The starting design was a 67-residue minibinder directed at a Rap1a immunity protein domain-containing protein from Saccharospirillum salsuginis. Nothing here rests on measured binding data; every structure and effect is predicted.

Target: MSCTFKSIGFATAMLVCCTAFGKASNYRWHISGNELLEICESNSVSCYFFAMGGFETYSLLKGTGQATTDLEVCMPPEATGHQIADIVTAYLKRIPADRHRPAALLSMYALSEAFPCGYE

Starting design: VSEEDMSPEEAKEEKIEKFDLAIAGAKQFLDILIEDLGVDENSPRVRAVQAMIGNLSEDREEVENAN

Structure prediction before any mutation:
């Protein structure tokens, strides 16, 4: 684990100070679709939690009609975590040329494809 | 590795990973919305997302600090 390479002068000294107060912070929030696919194939619950982090963010920002332009997701309340993980996994397998893109974006594209809103 | 065969420390790490992944998905998507789609980072809606992330982070710390 590292916050960055320790090649940043000021940052290196400050980094040591910051991490000395507690357990090291986790920086795994910058992942690609390649990394997400590995997660989804090995642990569908983890896959689901990542996708839902993005979806809840989308949902909180959607409420005023401020569209995240080309993304509309109308998730059925009965959709299961396993179902969502399967949807994300299948999508990622279909797009190897784009899998390097941010995982949160790709998982939201997968959900938008699976659960379109129609005219909503 | 299955949850039934895990040591207590391995089960704890798996719970932490779930929180970290939910936080990661939220943070990464929020960054995309602000940087690429022009969502105002100071808006009340962004503050709501940050509060959600903060609540997840507190729950994660509770699991990490439980012994």
């Amino acid at each position: 684990m590292s916050c960055t390479f320790k090649s940043i002068g000021f940052a290196t000294a400050m980094l040591v100070c910051c991490t000395a107060f507690g357990k090291a912070s986790n920086y795994r929030w910058h992942i690609s679709g390649n990394e997400l696919l590995e997660i989804c194939e090995s642990n569908s619950v983890s896959c689901y939690f990542f996708a839902m982090g993005g979806f809840e963010t989308y949902s909180l920002l959607k409420g005023t009609g401020q569209a995240t332009t080309d993304l509309e997701v109308c998730m059925p309340p009965e959709a299961t975590g396993h179902q969502i993980a399967d949807i994300v996994t299948a999508y990622l397998k279909r797009i190897p040329a784009d899998r390097h893109r941010p995982a949160a974006l790709l998982s939201m594209y997968a959900l938008s494809e699976a659960f379109p809103c129609g005219y909503e | 590795v299955s949850e039934e065969d895990m040591s207590p420390e391995e089960a704890k790490e798996e719970k932490i990973e779930k929180f970290d992944l939910a936080i990661a998905g939220a943070k990464q998507f929020l960054d995309i919305l602000i940087e690429d789609l022009g969502v105002d980072e100071n808006s009340p809606r962004v503050r709501a997302v940050q509060a959600m992330i903060g609540n997840l982070s507190e729950d994660r710390e509770e699991v990490e600090n439980a012994n």

The binder's first helix supplied most of the interface. Its Leu21 lay against target Ser46 and Phe50, its Gln28 hydrogen-bonded to the backbone of target Ile31 and Ala104, and its Phe29 sat among target Gly54, Thr57, Tyr58, Leu71, Ala104 and Met108. From the second helix, Arg45, Val49 and Met52 covered the target's surface between Glu56 and Thr64. Each variant mutated the best binder so far, called the working design.

The first variant changed phenylalanine 29 to glycine and arginine 45 to leucine. Predicted engagement of the target waned sharply, and no reliable bound arrangement emerged. Glycine would vacate the largely hydrophobic pocket and favor the helix less, a plausible cause, though the leucine may have contributed.

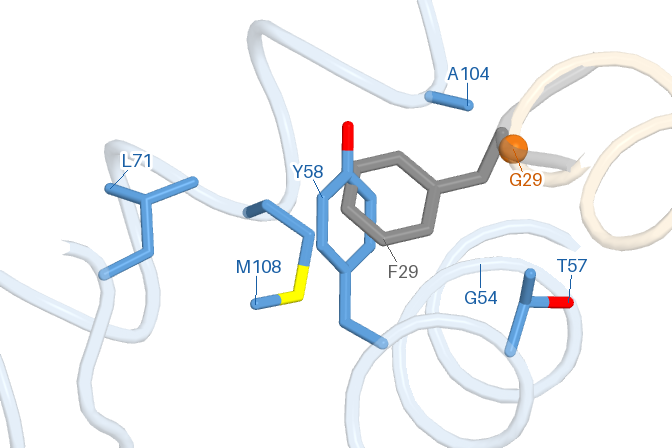
Phenylalanine 29 to glycine near target Thr57, Tyr58 and Met108, with the old side chain gray, the new orange and target residues blue. These views use one predicted model apiece and draw its polar contacts as dashes; only those that persist from model to model count as bonds in the text.

Lysine 18 to methionine, aspartate 20 to asparagine, alanine 24 to arginine and alanine 26 to asparagine seemed very unfavorable to modelled binding. The complex became uncertain. Both alanines had lain close to the target, one against Trp29 and Phe50 and the other against Gly53, so larger replacements may not have fitted.

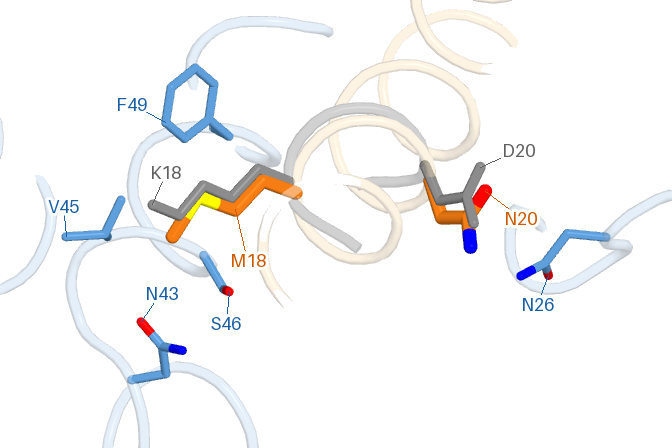
Lysine 18 to methionine and aspartate 20 to asparagine, laid onto the earlier pose near target Asn43, Val45 and Phe49.

Glutamine 28 to glutamate with leucine 37 to glutamine yielded a much looser predicted binder, without a dependable placement. Glutamine's amide can donate hydrogen bonds to the target's backbone, whereas charged glutamate only accepts them. That may have mattered more than replacing the leucine, which only grazed the target.

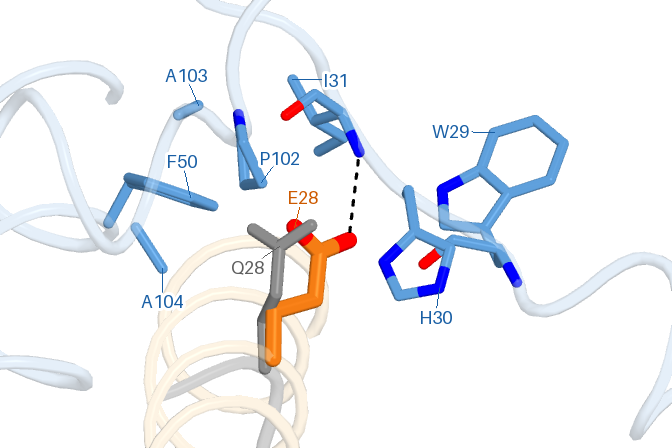
Glutamine 28 to glutamate near target Ile31 and Ala104.

With aspartate 31 to glutamate and leucine 37 to phenylalanine, predicted engagement intensified. The longer glutamate stayed against target Trp29 and added a hydrogen bond to His30, while the phenyl ring settled onto target Thr69, which leucine had only brushed. Either could explain the gain, and both entered the working design.

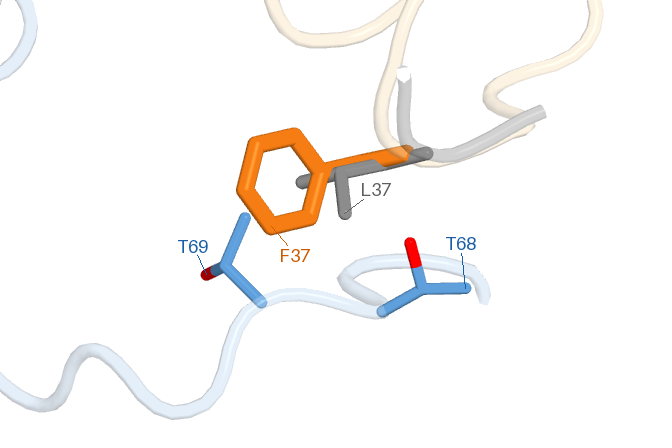
Leucine 37 to phenylalanine beside target Thr68 and Thr69.

Glutamine 28 to histidine with alanine 48 to glutamate appeared strongly unfavorable to predicted binding. Histidine rested against the target's loop residues Trp29 and His30, but the backbone hydrogen bonds to Ile31 and Ala104 were gone. Position 48 remained peripheral, making those lost bonds the likelier explanation.

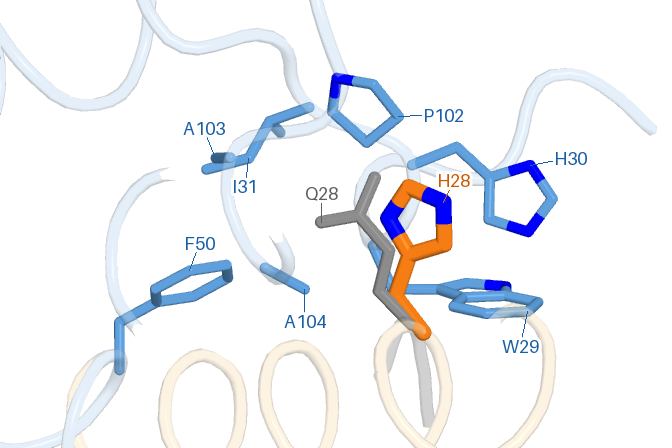
Glutamine 28 to histidine near target Trp29, His30, Ile31 and Ala104.

Glutamate 14 to glutamine, glutamate 31 to arginine, leucine 33 to glycine and arginine 45 to phenylalanine gave a far looser modelled binder. Position 31 lost its hydrogen bond to target His30, and position 45 lost one that the working design made to the backbone of target Leu60. Glycine may also have weakened the first helix. New backbone hydrogen bonds to target Ala103 and Thr68 apparently did not compensate.

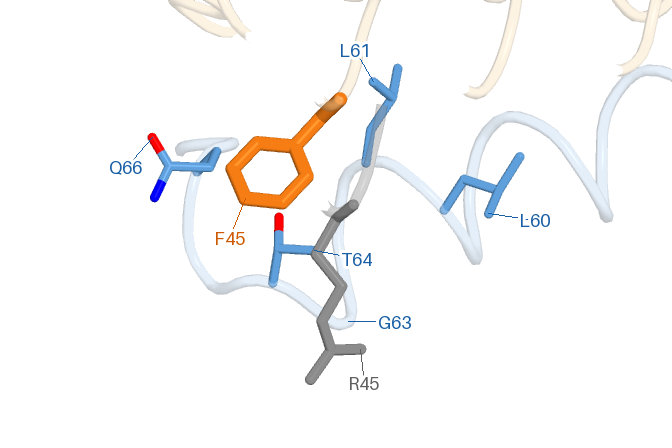
Arginine 45 to phenylalanine near target Leu60, Thr64 and Gln66.

After leucine 30 to lysine and methionine 52 to arginine, computed engagement fell steeply. The arginine formed a salt bridge with target Glu56 but gave up methionine's contact with Leu60, and binder Arg45 lost its bond to that leucine's backbone. Lysine also put a charge at a formerly hydrophobic position, perhaps disturbing the binder's own core.

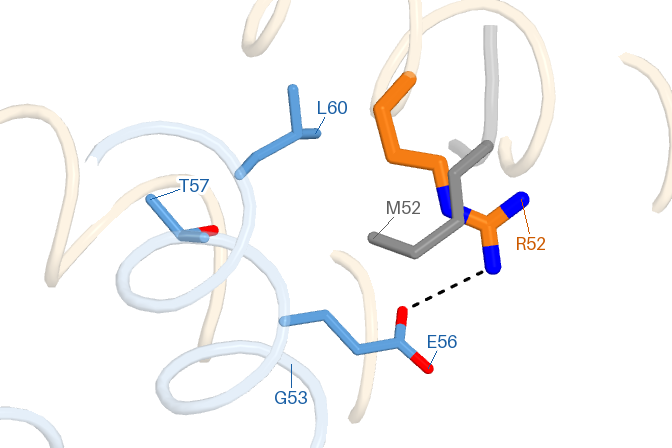
Methionine 52 to arginine near target Glu56 and Leu60.

Alanine 24 to phenylalanine, phenylalanine 29 to tyrosine, glutamate 31 to alanine and arginine 45 to methionine seemed highly unfavorable to predicted binding. No trustworthy complex resulted. The ring at 24 may have crowded target Trp29, and tyrosine's hydroxyl may have lacked room in the pocket, but the effects could not be separated.

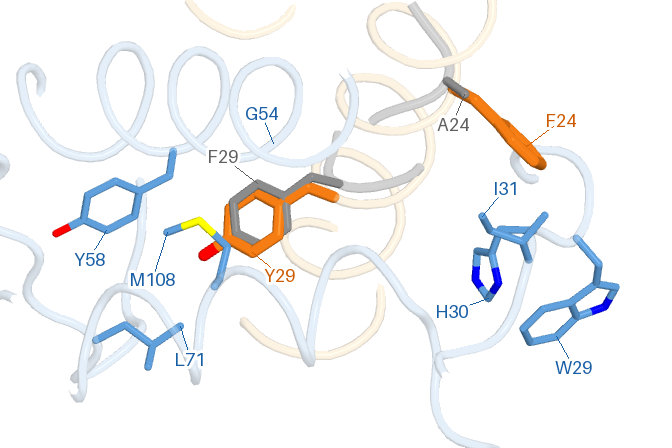
Phenylalanine 29 to tyrosine and alanine 24 to phenylalanine near target Trp29, Tyr58 and Met108.

Lysine 18 to asparagine with alanine 22 to arginine yielded a tighter predicted binder. Both positions still touched target Phe49, although asparagine no longer reached Val45. The arginine extended to target Glu56 for a salt bridge, which probably outweighed binder Arg45 losing its backbone hydrogen bond. Both mutations were carried forward.

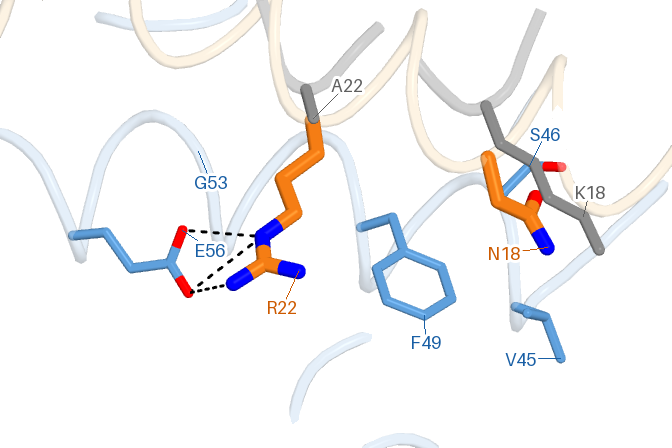
Alanine 22 to arginine and lysine 18 to asparagine near target Val45, Phe49 and Glu56.

With alanine 24 to isoleucine, glycine 25 to alanine, alanine 26 to threonine and phenylalanine 29 to valine, predicted engagement dropped drastically. The binder could not be placed reliably. Three small residues had grown where the helix passed close to target Phe50, Gly53 and Gly54, while the pocket residue had shrunk, probably spoiling the fit.

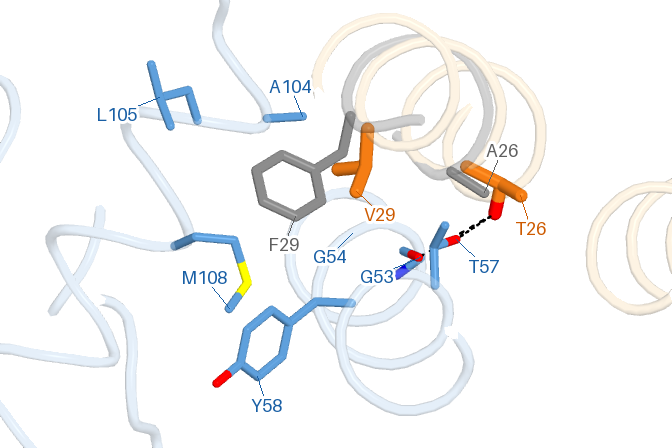
Phenylalanine 29 to valine and alanine 26 to threonine near target Gly53, Thr57 and Tyr58.

Glutamate 35 to valine with arginine 45 to lysine appeared inconsequential for modelled binding. Position 35 had no lasting target contact in either form. Lysine, also long and positive, stayed on target Leu61 while releasing Thr64. The working design was left as it was.

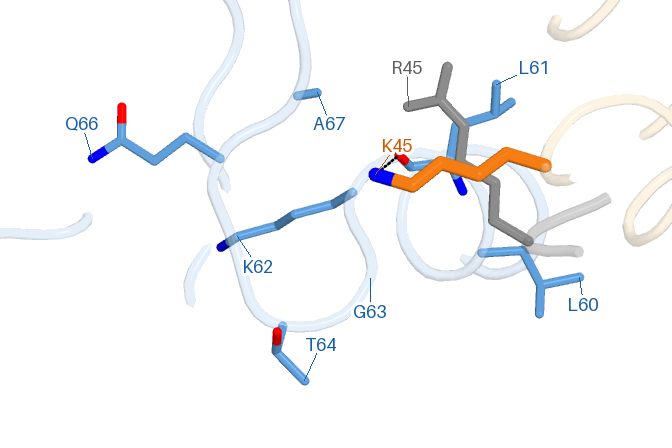
Arginine 45 to lysine near target Leu61 and Thr64.

Glutamine 28 to leucine with glutamate 35 to glutamine produced a looser predicted binder. Leucine found hydrophobic company in target Trp29 and Phe50 but could not hydrogen-bond to the backbone, and binder Glu31 slipped off Trp29. With position 35 still out of contact, the evidence again pointed to glutamine's amide.

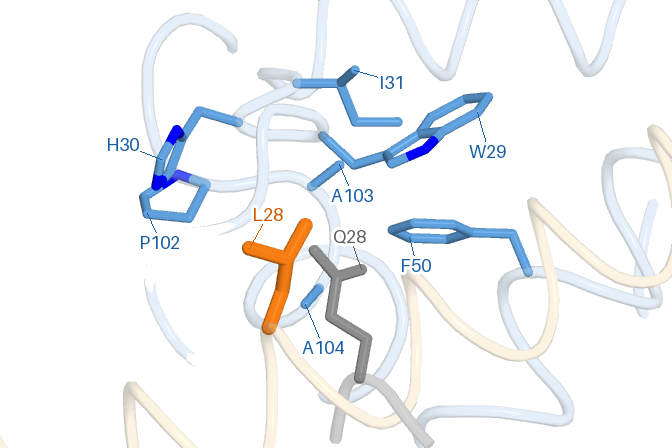
Glutamine 28 to leucine near target Trp29, Ile31, Phe50 and Ala104.

With arginine 22 to tryptophan, glycine 25 to tyrosine, alanine 26 to asparagine and arginine 45 to serine, computed engagement waned severely. The bound arrangement was unresolved. Tryptophan could not keep the salt bridge to target Glu56, and tyrosine probably could not fit where glycine had been.

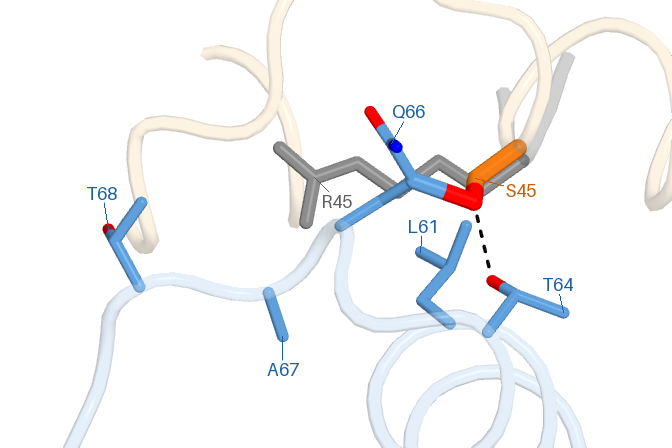
Arginine 45 to serine near target Leu61, Thr64 and Gln66.

Glycine 25 to leucine, glutamate 35 to asparagine, proline 44 to histidine and valine 49 to threonine looked very unfavorable to predicted binding. No convincing complex formed. Leucine may have pushed the helices of binder and target apart, while threonine brought a hydroxyl to a site facing target Leu60 and Leu61.

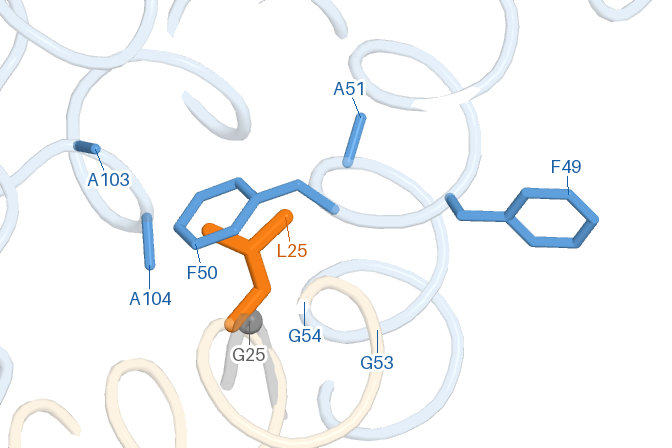
Glycine 25 to leucine, laid onto the earlier pose near target Phe50, Gly53 and Gly54.

Glutamate 3 to phenylalanine, glutamate 17 to arginine, leucine 21 to phenylalanine and arginine 45 to lysine gave a tighter modelled binder. The ring at 21 kept target Ser46 and Phe50 and reached Ile39 as well, while lysine lay along target Leu61, Thr64 and Gln66. Binder Arg17 only skimmed the surface, and Phe3 made no lasting contact. Since lysine 45 had appeared in a neutral variant, the added hydrophobic reach at 21 was the likeliest contributor. All four joined the working design.

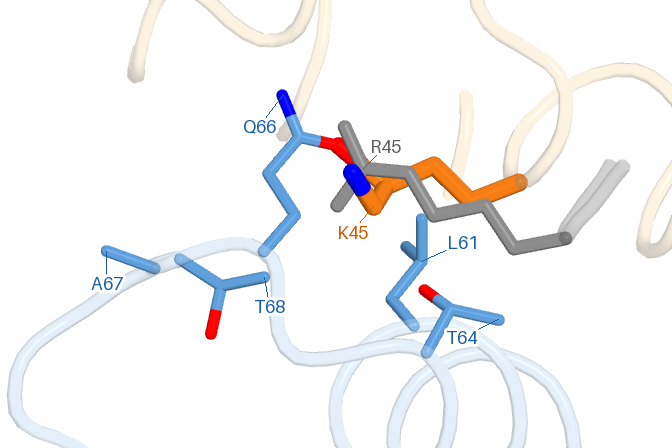
Arginine 45 to lysine near target Leu61, Thr64 and Gln66.

With glutamate 14 to lysine, phenylalanine 29 to glutamine, glutamate 35 to glutamine and methionine 52 to phenylalanine, predicted engagement persisted essentially unchanged. Glutamine 29 gave up target Tyr58, Leu71 and Met108 but hydrogen-bonded to the backbone of Gly54 and Ala104, and binder Leu33 gained contact with Tyr58. Those gains may have offset the missing ring. Phenylalanine 52 covered the same target residues as methionine. None of these mutations was kept.

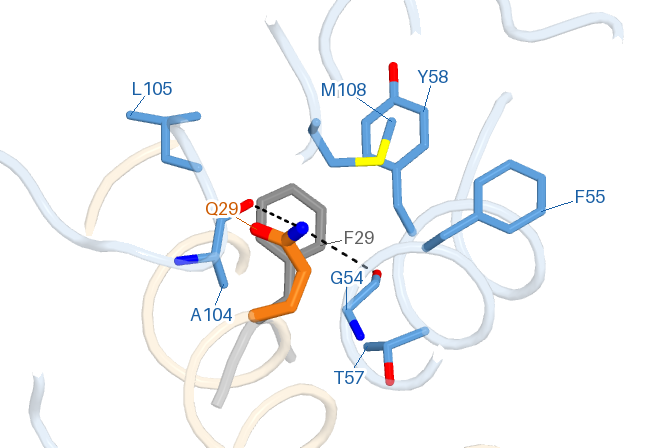
Phenylalanine 29 to glutamine near target Gly54, Tyr58, Ala104 and Met108.

Lysine 27 to arginine, valine 39 to asparagine, aspartate 40 to phenylalanine and lysine 45 to arginine seemed unfavorable to predicted binding. Arginine 27 reached target Trp29, but position 45 left Leu61 and Gln66, and binder Phe37 left target Leu105. Arginine 45 had served in earlier working designs, so the neighboring loop mutations may have unsettled this edge.

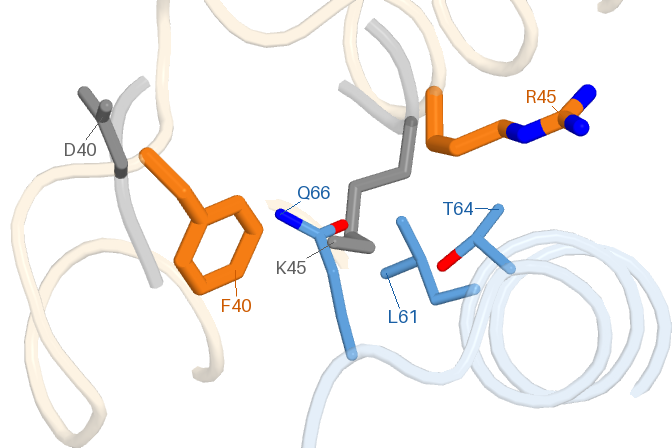
Lysine 45 to arginine and aspartate 40 to phenylalanine near target Leu61, Thr64 and Gln66.

The best design overall carried Phe3, Arg17, Asn18, Phe21, Arg22, Glu31, Phe37 and Lys45. It was predicted to bind far better than the start, with a confidently modelled interface.

Final design: VSFEDMSPEEAKEEKIRNFDFRIAGAKQFLEILIEDFGVDENSPKVRAVQAMIGNLSEDREEVENAN

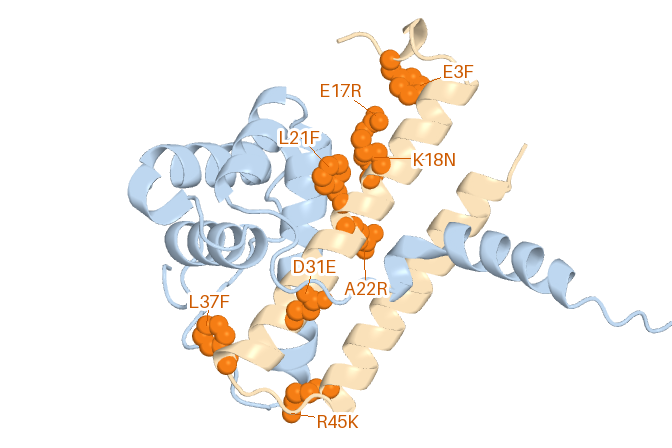
The final complex, with the target pale blue, the binder pale orange and side chains that differ from the start as orange spheres.

For this target, the predictions favor a closely fitted first helix, with glutamine at 28 to hydrogen-bond to the backbone of target Ile31 and Ala104. Position 29 suits phenylalanine in the pocket by target Tyr58 and Met108, although a glutamine that found backbone partners was tolerated alongside other mutations. Around that center, they favor phenylalanine at 21 toward target Ile39 and Phe50, arginine at 22 for target Glu56, and phenylalanine at 37 by target Thr69 and Leu105. Hydrophobic residues at 32, 33, 49 and 52, with lysine or arginine at 45, complete the surface.

The predictions argue against enlarging binder positions 24 to 26, replacing Gln28, putting a small residue at 29, or trading hydrophobic positions 30 and 52 for charges. Because every variant combined mutations, these remain inferences about individual residues.